Substitutions in a minibinder against a periplasmic heavy metal sensor

The starting design was a 63-residue helical minibinder that lay against the helices of a periplasmic heavy metal sensor from Bacteroidota, mainly through its own third and fourth helices. All structures and effects on binding described here were computed, not measured.

Target sequence: MKNIFITIYLIVATFYLTNAQGPHHHGNYEQLKAQKVAFITERLDLTPNEAQLFWPLYNELEKKIDALKDDRRSLKQVCGKELESSTMSDKEIEVIADNFVKGQLQEAKLLEEYHLKFKKILPPRKILLLYHTENEFKRHLLHQIKGGGGKGHGANIGGVE

Starting design: SPTFEELMEDASDQVQDIMNMATAFVEAGVPKDELFKVLEKEIIPLSDREMYQFLQANRKLLQ

Folding the sequences together gives this model.
């Protein structure tokens, strides 16, 4: 038995602990992220070398996706208010609609950029399995809250109680 | 802890849309199993942060 898996686990855990150093914070979102790491690592059967290269890259992508969605959320909040008031010109509405579509294209281009980076470190089968496993993880979380989690009064889905 | 209204206010538009639909289904008396079949499809585009927002709001809605 090799101790490489223990070393990789400690490296990943240290990375998350360093990034989660907030004062007295009940950061149950961090528990959700830790569940995702375990779920993907197991399902893809990532080797220690693959995990060491993959996780920093995947985490970088997730941060960029979050930033893009934050920018689009701010734009949509303004648009919703303006449409309700009926104060916008047709040209202003057109610009907002164009920017919504451009935002979707930006996200797809970002995903393609990182897909190309994944191709350099994972075999094609594991890349396709990654995308399938992401969807499985979301369904897994959804079904945990549907069933009352088996621990209903102490639910452990990222600390969503 | 945040109220349902507070969670919705902070959530992305995509999460709000899904939760507005879920609220309508609950108010119409749609069985939980049927609602969750629909939700399985609607959550696929969500980021991890959006998924967390959704889980928080969904839990409060169904209590």
């Amino acid at each position: 038995m090799k101790n490489i898996f223990i070393t990789i686990y400690l490296i990943v855990a240290t990375f998350y602990l360093t990034n989660a150093q907030g004062p007295h914070h009940h950061g149950n979102y961090e528990q959700l992220k830790a569940q995702k790491v375990a779920f993907i690592t197991e399902r893809l059967d990532l080797t220690p070398n693959e995990a060491q290269l993959f996780w920093p890259l995947y985490n970088e992508l997730e941060k960029k996706i979050d930033a893009l969605k934050d920018d689009r959320r701010s734009l949509k909040q303004v648009c919703g208010k303006e449409l309700e008031s009926s104060t916008m010109s047709d040209k202003e509405i057109e610009v907002i609609a164009d920017n919504f579509v451009k935002g979707q294209l930006q996200e797809a281009k970002l995903l393609e950029e990182y897909h190309l980076k994944f191709k350099k470190i994972l075999p094609p089968r594991k890349i396709l399995l990654l995308y399938h496993t992401e969807n499985e993880f979301k369904r897994h979380l959804l079904h945990q809250i549907k069933g009352g989690g088996g621990k209903g009064h102490g639910a452990n889905i990222g600390g969503v109680e | 802890s945040p109220t349902f209204e507070e969670l919705m206010e902070d959530a992305s538009d995509q999460v709000q849309d899904i939760m507005n639909m879920a609220t309508a289904f609950v108010e119409a008396g749609v069985p939980k199993d049927e609602l969750f079949k629909v939700l399985e499809k609607e959550i696929i585009p969500l980021s991890d942060r959006e998924m967390y927002q959704f889980l928080q709001a969904n839990r409060k809605l169904l209590q």

On the binder's third helix, F36, L39, E40 and I43 gathered around target L142, while M51, F54, L55 and N58 on the fourth covered target L141, L142 and I145. In between, the backbone at I44 and L46 hydrogen-bonded to target K138. The fourth helix began with a polar stretch, where D48, R49 and E50 formed salt bridges with target K36, D70 and K69, respectively, and Y52 rested on target N28, Y29 and L32. This design was the first baseline.

S12R/I44R was expected to reduce affinity sharply. R44 kept the backbone hydrogen bond to target K138 but gave up the isoleucine's packing on target N135, R12 found no steady partner, and the pose shifted. Added positive charge may be unwelcome on a surface so rich in lysine and arginine.

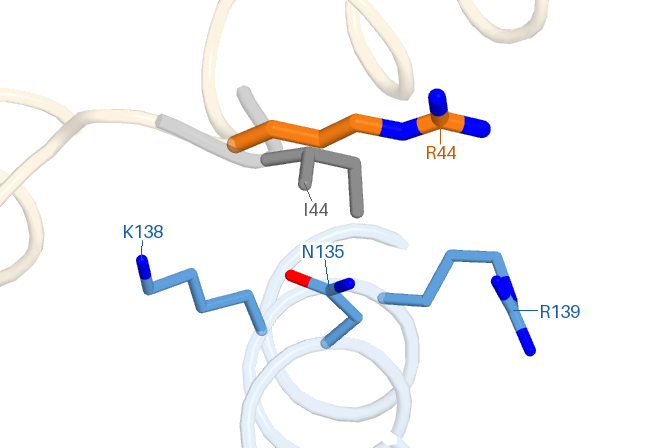
I44R beside target N135, K138 and R139, with the old side chain in gray, the new one in orange and target residues in blue. Throughout, dashed lines are the polar contacts of just the one model drawn; the text goes by what most predictions agree on, which may be fewer bonds.

D10F/L55K came out far behind in the prediction, with no reliable placement of the binder. D10 had made a backbone hydrogen bond to target R73, and L55 had lain on target L141 and I145. A charged lysine against those hydrocarbon side chains was the likelier problem, though the pair could not be separated.

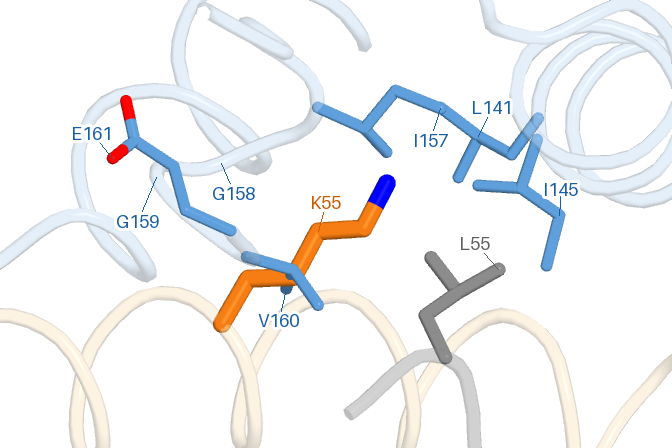
L55K laid onto the earlier pose, with target L141, I145 and I157 to E161.

With I44E/Y52Q, predicted binding was reduced. E44 preserved the isoleucine's contacts, but Q52 reached only target N28, leaving the Y29 and L32 that the tyrosine had covered. Binder D48 and M51 picked up target L32, apparently without making up for the broad aromatic ring.

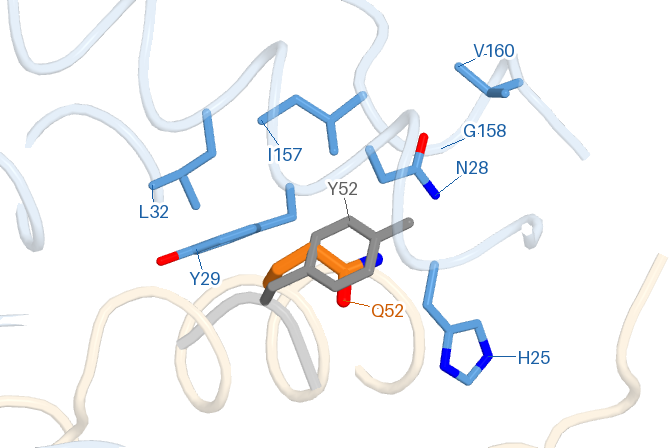
Y52Q with target N28, Y29, L32 and nearby residues.

S47N/Q56M left predicted binding essentially unchanged. N47 stayed against target K69 and added a hydrogen bond to target D66, while M56 settled on target I157 and V160, near the end of the chain. The extra contacts brought no evident benefit, and neither substitution was kept.

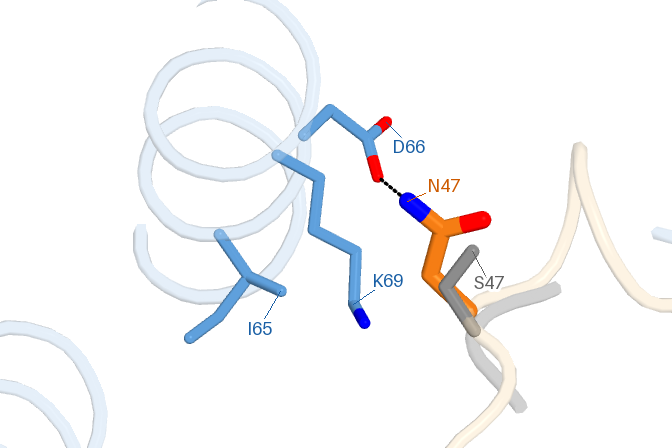
S47N with target I65, D66 and K69.

L39A/I44L came out behind in the prediction. A39 still touched target L142, and L44 still met target N135 and K138, so the contacts offered no clear explanation. An alanine may simply have covered the target leucine less fully.

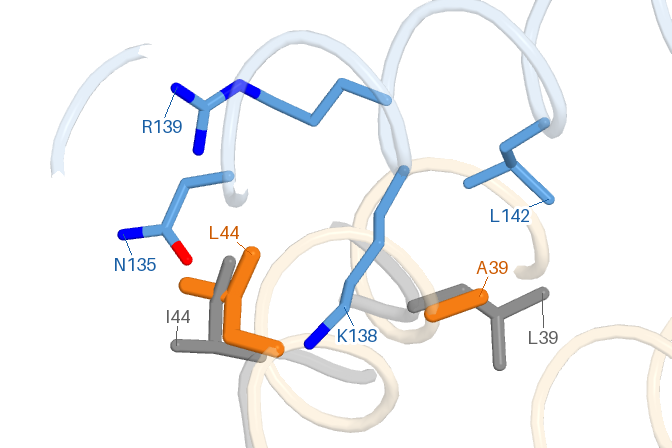
I44L and L39A with target N135, K138, R139 and L142.

For I44N/R59Y, predicted binding was greatly reduced, and the complex could not be modelled with confidence. R59 had only grazed target V160 and E161, whereas I44 had packed on target N135 and bonded through its backbone to target K138. That made the polar replacement at 44 the more natural suspect.

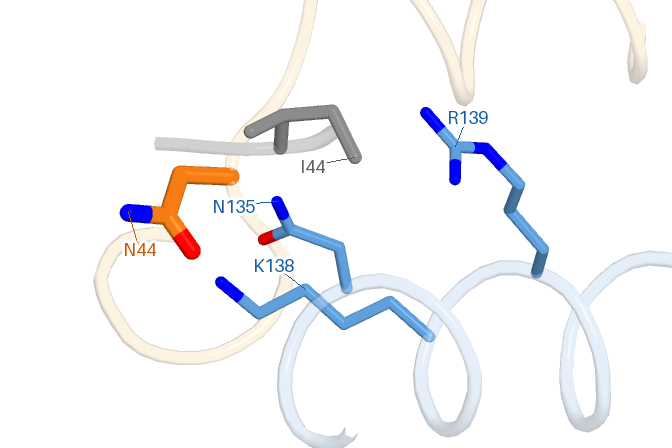
I44N laid onto the earlier pose, with target N135, K138 and R139.

Q14E/S47T was expected to enhance affinity. Q14 had hardly reached target K69, but E14 formed salt bridges with target R73 and K76, and binder E50 moved its own salt bridge from target K69 to R73. T47 packed on target K69 as the serine had. An extra acid facing this basic patch was a plausible source of the gain, although the threonine may have shared in it. This mutant became the baseline.

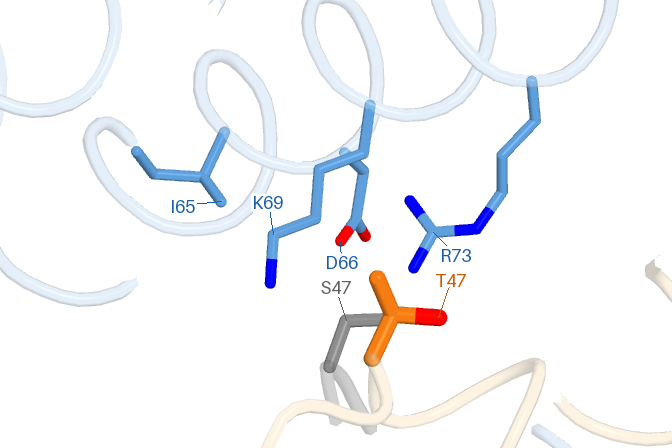
S47T with target I65, D66, K69 and R73.

Predicted binding was reduced by D10A/D48S. D48 had been in a mixed setting, paired with target K36 but close to the like charge of target E62. S48 hydrogen-bonded to both, at the cost of the salt bridge and of packing on target Y29 and K33. Position 10 had little contact before or after, but binder E14 exchanged target R73 for K69 and R72. Which change mattered was unclear.

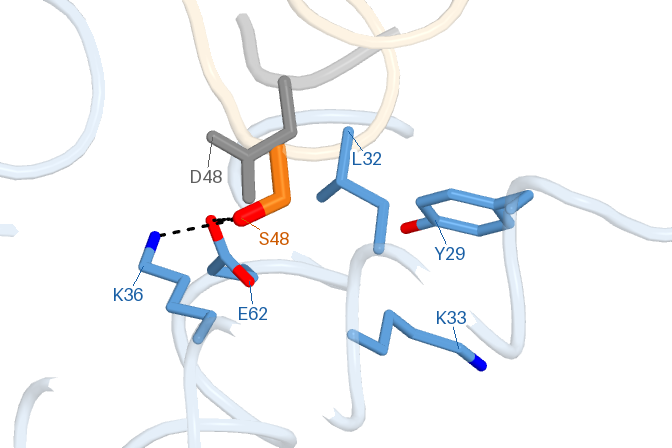
D48S with target Y29, L32, K33, K36 and E62.

K32Y/T47S also fell behind the baseline in the prediction. K32 had packed on target K146, and the tyrosine made no lasting contact in its place. Restoring serine at 47 kept the packing on target K69, but binder E14 lost target R73 and binder N58 lost target I145. This hinted that threonine helped, without isolating it.

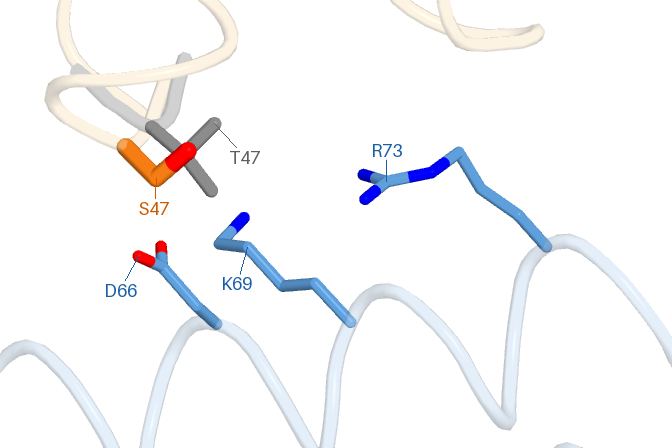
T47S with target D66, K69 and R73.

F36W/E40N was expected to reduce affinity severely and gave no dependable pose. F36 had covered target L142, I145 and K146, while E40 had packed on target R139, L142 and H143 and hydrogen-bonded to the histidine. Tryptophan may have been too bulky, or the shorter, neutral asparagine unable to stand in for glutamate.

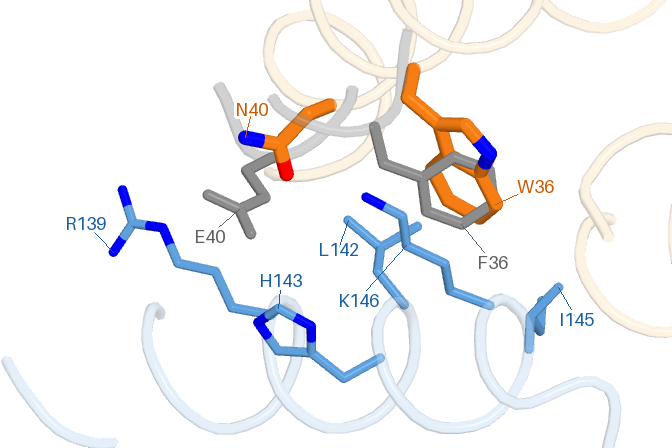
F36W and E40N with target R139, L142, H143, I145 and K146.

E40R/F54Y likewise came out far behind in the prediction, again without a trustworthy complex. Arginine would put a positive charge beside target R139 and H143, and tyrosine would add a hydroxyl where F54 had packed on target L142. Either could have disturbed the cluster around that leucine.

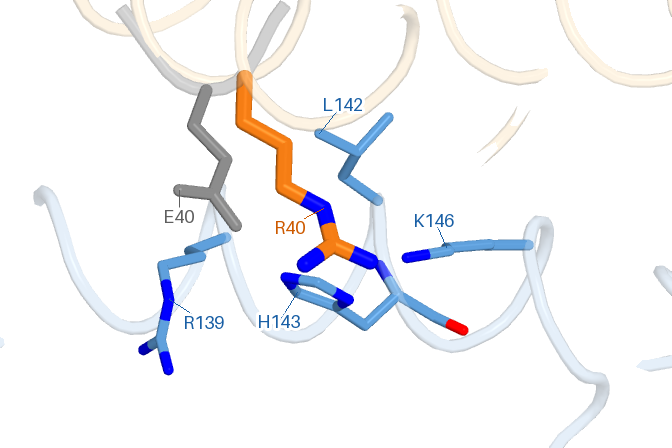
E40R laid onto the earlier pose, with target R139, L142, H143 and K146.

Predicted binding dropped steeply with K32D/D48Y. D32 lost target K146, despite carrying the opposite charge. Y48 gave up the salt bridge to target K36 and reached across to target E134, F137 and K138, while binder E14 and E50 both lost packing on target R73. The ring found new partners, but perhaps at the expense of the fit nearby.

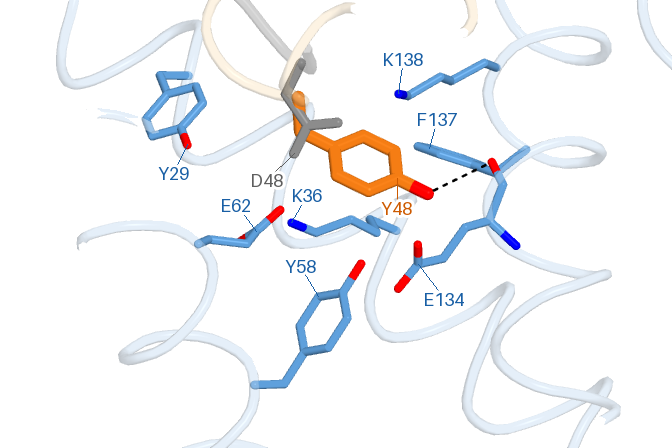
D48Y with target Y29, K36, Y58, E62, E134, F137 and K138.

D48A/R59M was expected to reduce affinity by a wide margin. A48 only brushed its target neighbours and could bond to neither K36 nor E62, which suggested that the position needed a polar group. M59 packed on target I145 where the arginine had met target I157, and binder E14 and E50 again lost packing on target R73.

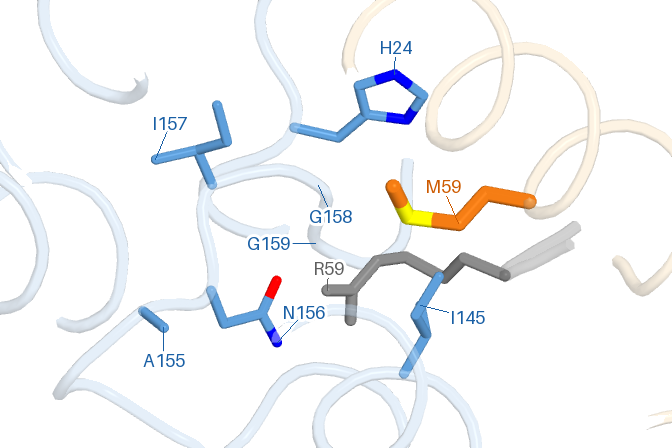
R59M with target H24, I145 and A155 to G159.

With D48S/N58L, predicted binding was improved. S48 hydrogen-bonded to target K36 and E62, avoiding the aspartate's repulsion from the latter, and L58 gave target I145 a nonpolar partner in place of an amide. The pose shifted: binder R49 and E50 regained salt bridges with target D70 and K69, while binder E14 left target R73. Since D48S had come out behind alongside D10A, the leucine was an attractive explanation, but it was never tested alone. Both substitutions joined the baseline.

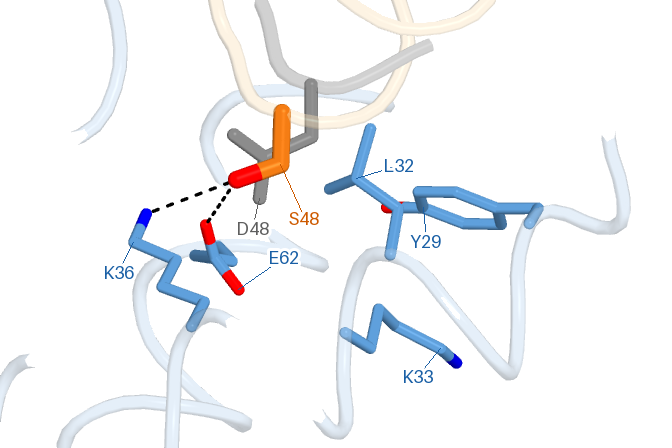
D48S with target Y29, L32, K33, K36 and E62.

L46A/L55V finished far behind in the prediction, its binding mode uncertain. Valine kept position 55 nonpolar but may have been too short to span target L141 and I145. L46 had bonded to target K138 through its backbone, so any harm from alanine was probably indirect, perhaps through the shape of the loop.

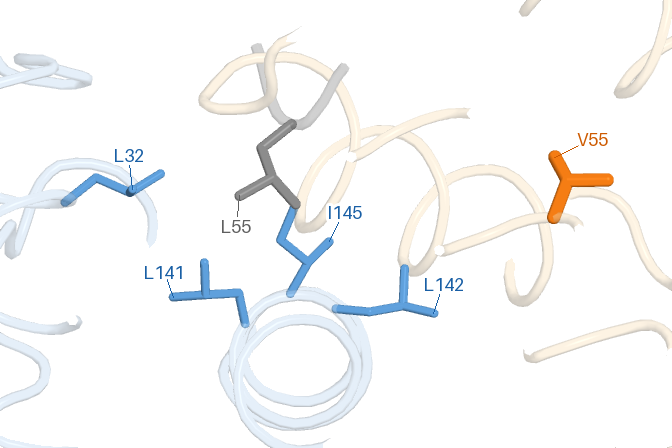
L55V laid onto the earlier pose, with target L32, L141, L142 and I145.

E40R/E50A greatly reduced predicted binding. R40 lost the glutamate's packing on target R139 and L142 and its hydrogen bond to target H143, and A50 lost the salt bridge to target K69. The binder shifted, taking its L39 off target L142. Both lost acids had faced basic parts of the target, so poorer charge matching was a reasonable reading.

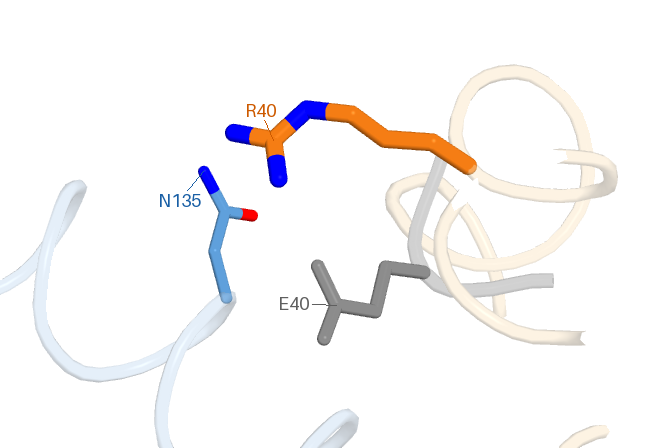
E40R near target N135, with the old binder laid onto the new pose.

M51F/L55R was expected to lower affinity substantially. Both new side chains kept the old contacts, F51 with target K138 and L141 and R55 with target L141 and I145, and both added target L32. Contacts alone therefore did not explain the result. The arginine may have paid for burying its charge, or the two larger residues may have crowded each other.

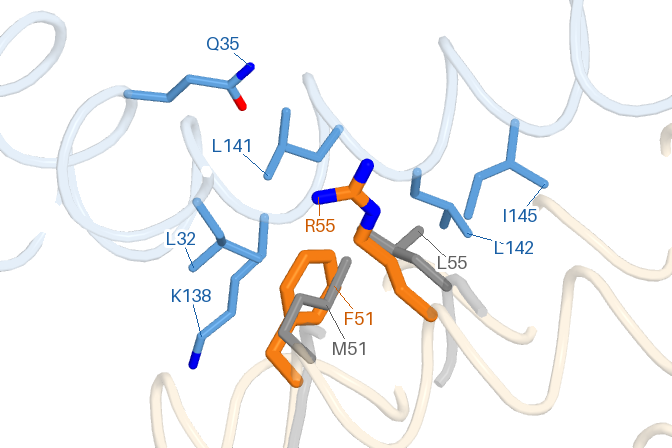
L55R and M51F with target L32, Q35, K138, L141, L142 and I145.

I44V/F54H came out well behind in the prediction, a large loss. V44 retained the contacts with target N135 and K138, but H54 scarcely reached target L142, and binder E40 lost its packing there too. A smaller, more polar ring probably left that leucine poorly covered.

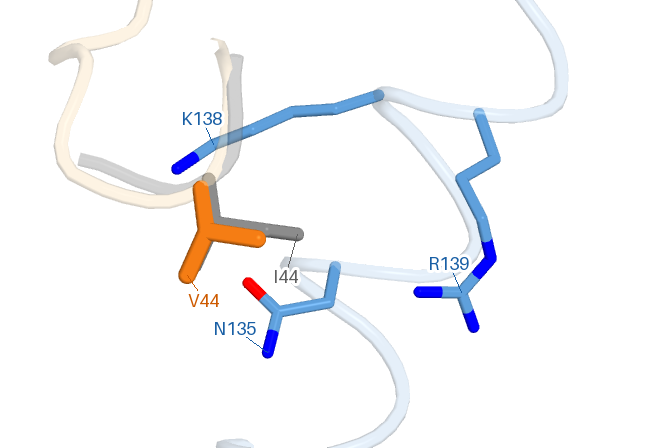
I44V with target N135, K138 and R139.

The best design overall was thus Q14E/S47T/D48S/N58L, which came out far ahead of the start in the prediction and had a confidently modelled interface.

Final design: SPTFEELMEDASDEVQDIMNMATAFVEAGVPKDELFKVLEKEIIPLTSREMYQFLQALRKLLQ

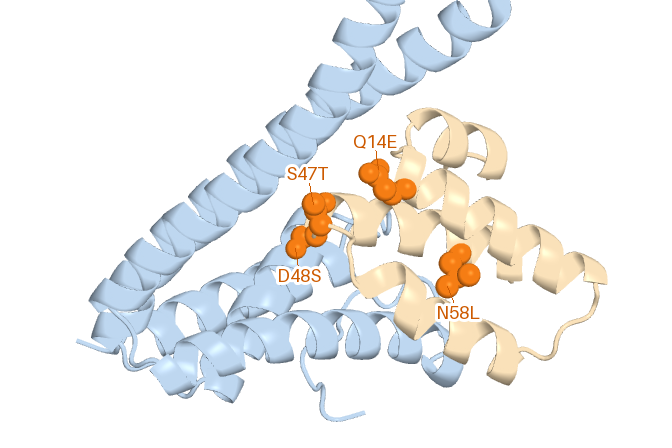
The final complex, with the target in pale blue, the binder in pale orange and the side chains that differ from the start as orange spheres.

The predictions favored, above all, close nonpolar cover for target L141, L142 and I145, supplied by binder F36, L39, I43, M51, F54, L55 and L58. Every mutant that shrank, enlarged or added polarity to F36, L39, M51, F54 or L55 fell behind, as did every one that replaced I44, next to the backbone bonds to target K138. Because substitutions came in pairs, these preferences remained inferences.

Around that core, the predictions favored glutamate at binder 40 for target R139 and H143, glutamate at 50 for target K69, an aromatic ring at 52 for target Y29 and L32, and a small polar residue at 48 able to bond with target K36 and E62. The best design also kept binder K32 and D33 at target K146, R49 at target D70, and T47 at target K69; its E14 arrived with a predicted gain but made no steady contact in the final complex. The changes to avoid, as modelled, were positive charge at binder 40, 44 or 55, and alanine or a bulky ring at 48.